Designing a minibinder against an LprI family protein

The target is a lysozyme inhibitor LprI family protein from Limnobacter sp.

Target sequence: MKGLKELVTVISLFLPLFANAGECKRLNSDKSKLNALIKQIEADKTLDPKVAQLLTGNQKVWLEYANSQLKLMYPDDDLQLEYGTVYPECACSELVRLYEIRIKELSRWTHPEPEGEVCTGSLPTGSR

Starting binder, 84 residues: SYMPPLAEFLDEVIAEAKKKGKSVDETIKLLLAFTQTEAFKSAKKQLEKELMEAIQTAPDSQEEGMKLYKKFLAEQKKAFLAAN

All structures and effects on binding described here are computed predictions, and none has been measured.

1. Does M3S improve binding, or is it a liability? Prediction: neither; it is about neutral. In the binder's first helix, M3 rests against the target's L15, whereas the short, polar serine finds no lasting partner. That hydrophobic contact seems dispensable here. The parent sequence, meaning the best design so far, remains the starting binder.

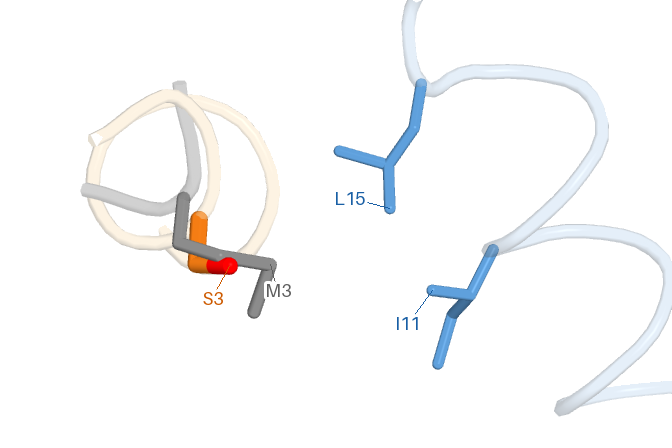
M3S is shown with target I11 and L15; in the close-ups, the old side chain is gray, the new one orange and the target's residues blue. The close-ups each come from a single predicted structure, whose polar contacts are dashed; only those that persist from model to model count as bonds in the text.

2. Would you expect F40W to help this binder engage the target? Prediction: no, engagement seems unaffected. F40, in the binder's third helix, lies against the target's F14. The larger tryptophan ring keeps that contact and reaches target L13, while binder F72 also meets F14. There appears to be room for either aromatic ring, but the extra contacts bring no clear advantage, and F40 stays.

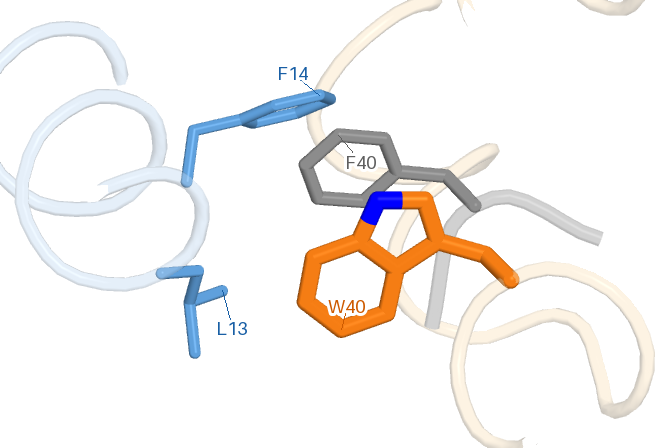
F40W is shown with target L13 and F14.

3. Do E48N, L51I and Q56K together compromise binding relative to the parent sequence? Prediction: no, they are an improvement. All three lie in the binder's third helix. N48 keeps the glutamate's hydrogen bond to the backbone of target L17 but leaves P16. I51 covers target P16 and F18, as leucine did. K56 gives up a hydrogen bond to target Y87, while still touching L70 and bonding to N67 through its own backbone.

Elsewhere, binder M52 leaves target P88, binder K44 meets target P16, and both D60 and the backbone of S61 in the binder form new hydrogen bonds to target N28. Those bonds may contribute, but no single change can take the credit. All three are carried forward in the new parent sequence.

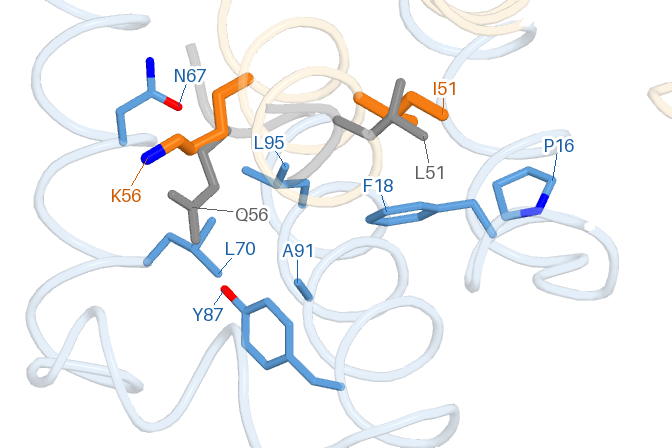
Q56K and L51I are shown with target P16, F18, N67, L70, Y87, A91 and L95.

4. Where does the N48I variant land relative to the parent sequence? Prediction: below it. Isoleucine has no polar side-chain group, so binder position 48 loses its hydrogen bond to the backbone of target L17 and touches G84 instead. Binder M3, K44 and I55 also lose contact with target I11, P16 and F18, respectively. Both glutamate and asparagine make the L17 bond, which suggests that a polar side chain here helps hold the target's loop in place. N48 stays.

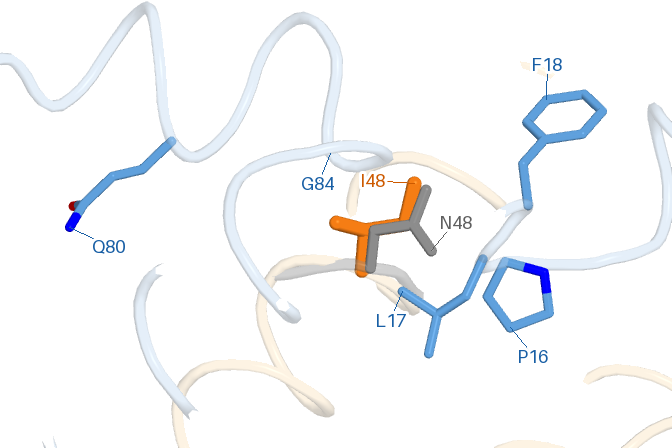
N48I is shown with target P16, L17, F18, Q80 and G84.

5. Can you tell whether the A58N variant loses or gains affinity relative to the parent sequence? Prediction: it loses affinity. A58 sits in the loop between the binder's third and fourth helices, where its backbone hydrogen-bonds to target K31. Asparagine only grazes that lysine. Binder S61 gains a bond to K31 and binder K29 meets target E6, but D60 and the S61 backbone lose their bonds to target N28. The larger residue probably disturbs the shape of the loop, and alanine is kept.

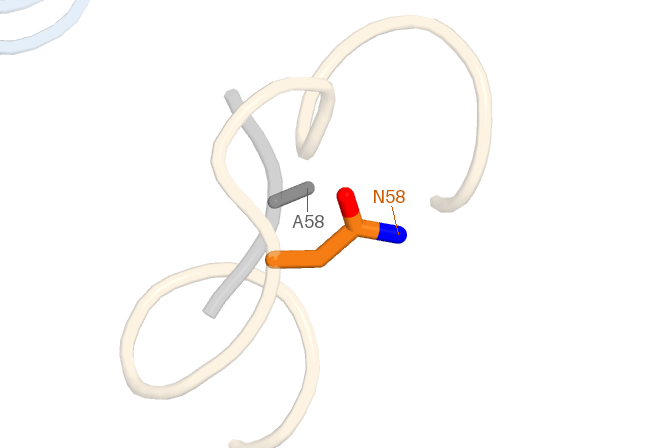
A58N is shown with no target residue near enough to be drawn.

6. Is L47F harmful or helpful to the complex with the target? Prediction: harmful. L47, in the binder's third helix, scarcely reaches target P16, and phenylalanine does settle against it. However, binder K44 and I51 both lose P16, and binder M3 loses target I11, although binder Q76 gains target F14. The ring may win its contact by displacing neighbors that fit better. L47 is retained.

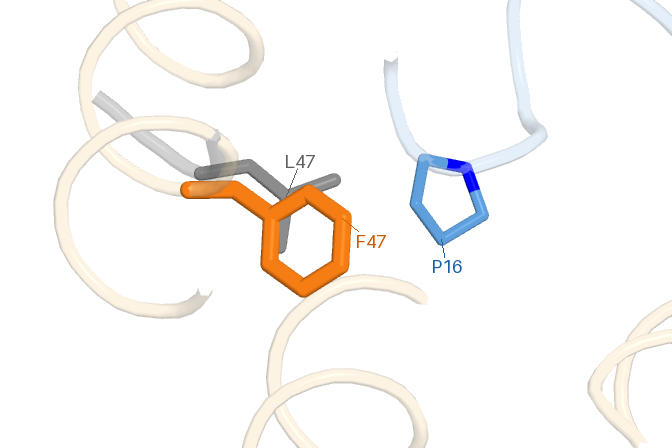
L47F is shown with target P16.

7. Do L47V, S61A and Q62N together improve binding, or are they a liability? Prediction: they are a liability. Binder V47 makes no lasting contact with the target. At the start of the binder's fourth helix, A61 keeps its backbone bond to target N28 but lacks the hydroxyl that made a second one, while N62 bonds to and touches N28 much as glutamine did.

A salt bridge appears between binder K45 and target D78, and binder M52 regains target P88, but binder F34 leaves target F14. The missing hydroxyl is a plausible cause of the decline, though this variant cannot separate the three changes. None is kept.

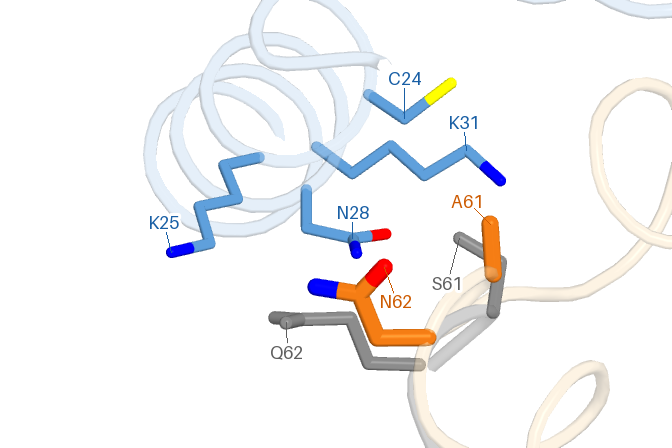
Q62N and S61A are shown with target C24, K25, N28 and K31.

8. Would you expect T35F to help this binder engage the target? Prediction: no, it should hinder engagement severely. T35, in the binder's second helix, fits against target L13 and F14. With phenylalanine, the complex has no reliably predicted arrangement, so there are no new contacts to interpret. A reasonable inference is that the space suits a compact side chain and cannot take a ring. Threonine stays.

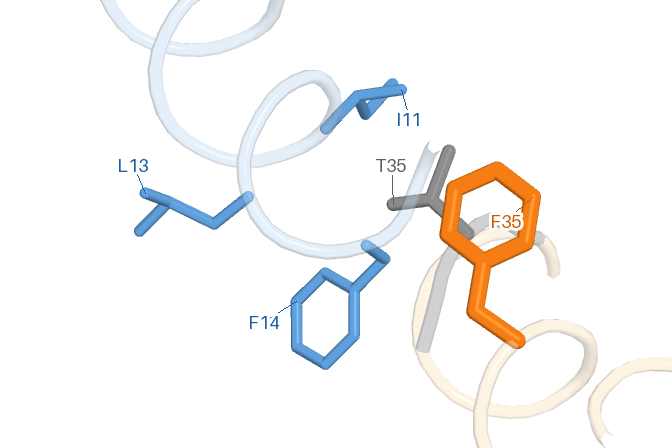
T35F is shown with target I11, L13 and F14.

9. Does Y69H compromise binding relative to the parent sequence? Prediction: no, it roughly matches it. Y69, in the binder's fourth helix, hydrogen-bonds to the backbone of target F14 and lies against F14 and P16. Histidine keeps the bond and the P16 contact, while binder L73 takes up packing against F14. Binder Q62 loses its bond to target N28. A smaller ring that can still donate a hydrogen bond seems adequate, but with no clear gain, Y69 remains.

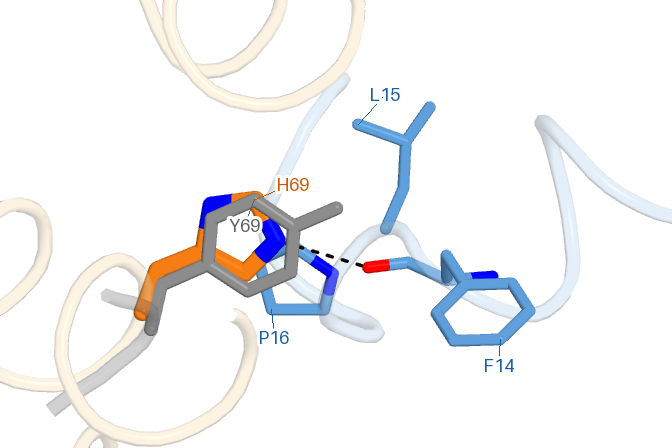
Y69H is shown with target F14, L15 and P16.

10. Where does the Y2H variant land relative to the parent sequence? Prediction: below it. Near the binder's N-terminus, Y2 covers target P16 and A19, whereas histidine holds on to neither. Binder M3 also comes away from target I11 and L15, and binder K44 from P16. New contacts from binder M52 to target P88 and binder L73 to target F14 do not make up the difference. This nonpolar patch appears to prefer the larger, less polar ring, so tyrosine stays.

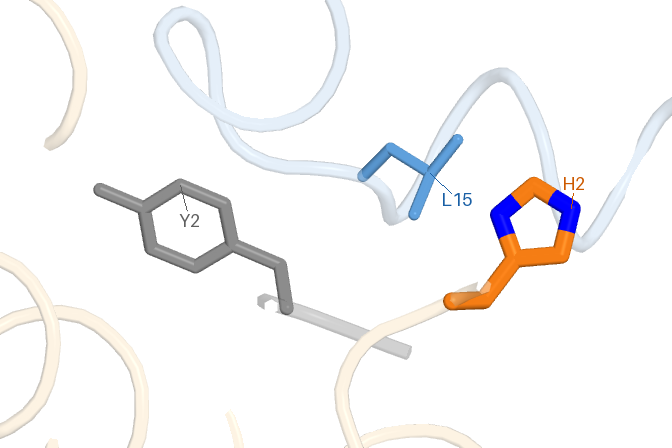
Y2H is shown with target L15, with the old binder laid onto the new pose.

11. Does the I55V variant lose or gain affinity relative to the parent sequence? Prediction: it gains affinity. In the binder's third helix, valine touches target F18 and C92 and bonds through its backbone to target K31, just as isoleucine does. The contacts therefore do not explain the gain. Perhaps a branched side chain with one carbon fewer fits this hydrophobic site more comfortably. I55V joins the parent sequence.

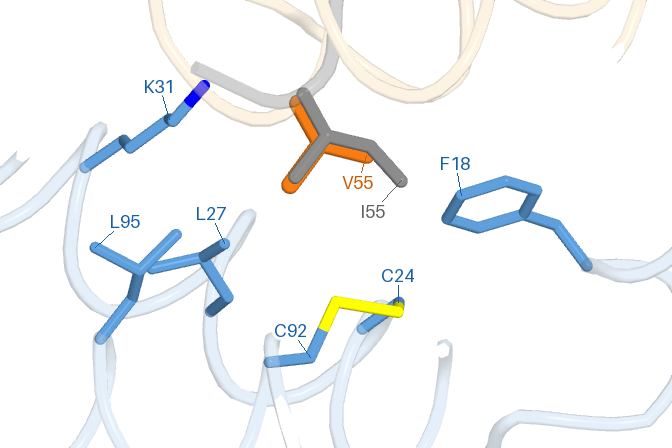
I55V is shown with target F18, C24, L27, K31, C92 and L95.

12. Is the combination of M3I, Q62D and Y69I harmful or helpful to the complex? Prediction: very harmful. Binder I3 loses methionine's contacts with target I11 and L15. D62 still touches target N28, but without glutamine's hydrogen bond or its contact with K25. I69 keeps target P16 while losing both the packing against F14 and the bond to its backbone. Binder F40 also leaves target L13.

Since serine was tolerated at position 3, and the tolerated histidine at position 69 kept the backbone bond, Y69I is a reasonable suspect, though it is not tested alone. The parent sequence is unchanged.

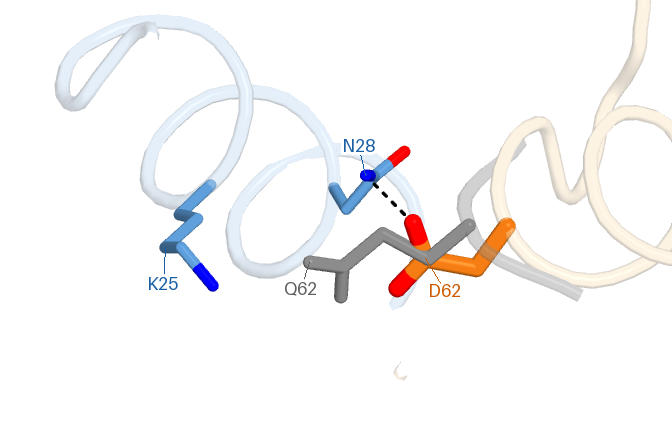
Q62D is shown with target K25 and N28.

13. Does L32P improve binding, or is it a liability? Prediction: neither; it is about neutral. In the binder's second helix, L32 lies along target E6, T9 and V10, and proline retains E6 and V10. Binder I28 loses target L7 and binder F40 loses target L13, while binder L73 gains target F14. Proline often disrupts helices, yet here the remaining contacts seem sufficient. Leucine is kept.

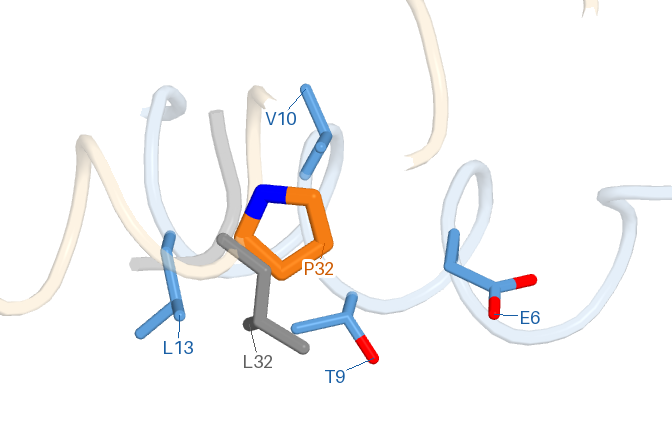
L32P is shown with target E6, T9, V10 and L13.

14. Would you expect S61G to help this binder engage the target? Prediction: no, it should hinder engagement greatly. Binder S61 bonds to target N28 through both backbone and side chain, and glycine keeps neither bond. Binder V55 also loses target C92, F40 loses target L13, and M52 trades target A91 for P88. Glycine removes the hydroxyl and adds flexibility, which may loosen the start of the fourth helix. This is consistent with the decline in the variant containing S61A, and serine stays.

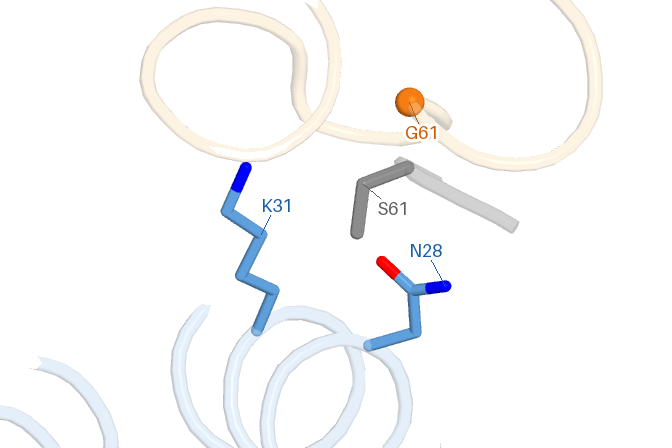
S61G is shown with target N28 and K31.

15. Does Q62D on its own compromise binding relative to the parent sequence? Prediction: no, it is an improvement. Binder D62 both touches and hydrogen-bonds to target N28, as glutamine did, and gives up the contact with target K25. No added contact accounts for the gain. A negative charge may suit the nearby target lysines K25 and K31, or stabilize the start of the binder's helix. The decline in variant 12 thus probably arose from the other changes or from their combination. Q62D is carried forward.

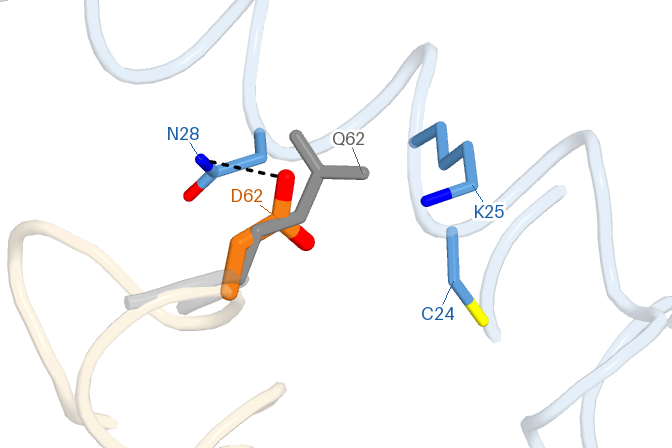
Q62D is shown with target C24, K25 and N28.

16. Where does the T57L variant land relative to the parent sequence? Prediction: far below it. T57, at the end of the binder's third helix, only brushes target N67, and L57 gains a backbone hydrogen bond to it. But binder K56 now presses against target K71, bringing two positive charges together. Binder A54 loses its backbone bond to target K31, F40 loses target L13, and M52 shifts from target A91 to P88. Leucine seems to move the helix into a less favorable position, so threonine stays.

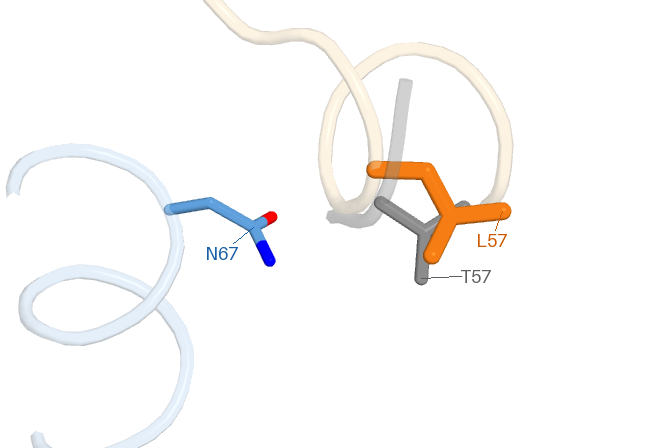
T57L is shown with target N67, with the old binder laid onto the new pose.

The best design overall is variant 15, which carries E48N, L51I, I55V, Q56K and Q62D. It is predicted to bind far better than the starting binder, and its interface is modelled with confidence.

Final sequence: SYMPPLAEFLDEVIAEAKKKGKSVDETIKLLLAFTQTEAFKSAKKQLNKEIMEAVKTAPDSDEEGMKLYKKFLAEQKKAFLAAN

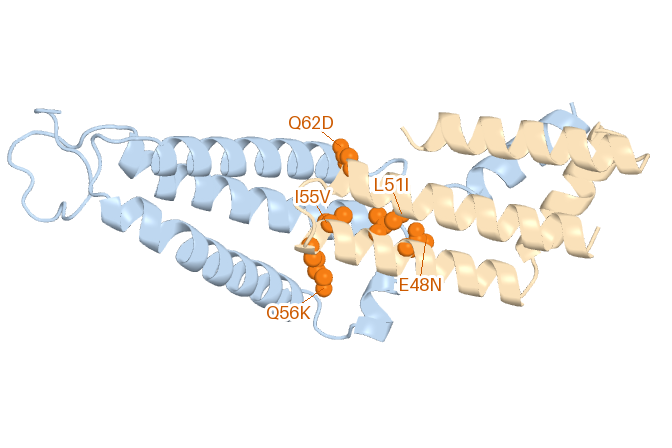
The whole final complex is shown with the target in pale blue, the binder in pale orange and the side chains that differ from the start as orange spheres.

What, then, does this target want from a binder? The predictions favor a largely hydrophobic surface around the target's stretch from V10 to A19, especially F14 and P16. Binder L6, F9, L31, F34 and F40 surround F14, with a compact T35 beside it and tyrosine at position 2 covering P16. Binder I51 and a small, branched V55 lie against target F18. Polar side chains are favored where the target's backbone is exposed: binder K44 for L13 and L15, N48 for L17, and tyrosine or histidine at position 69 for F14.

Around target N28 and K31, the predictions favor hydrogen bonds from the binder's backbone at A54, V55 and A58, together with D60, S61 and an acidic D62. They tolerate the single changes tried at binder positions 3, 32 and 40. They disfavor bulkier residues at 35, 47, 57 and 58, histidine at 2, isoleucine at 48 and glycine at 61, as well as, more tentatively, loss of the hydrogen bond from 69. An added contact is no guarantee of better predicted binding, particularly when neighboring residues lose theirs.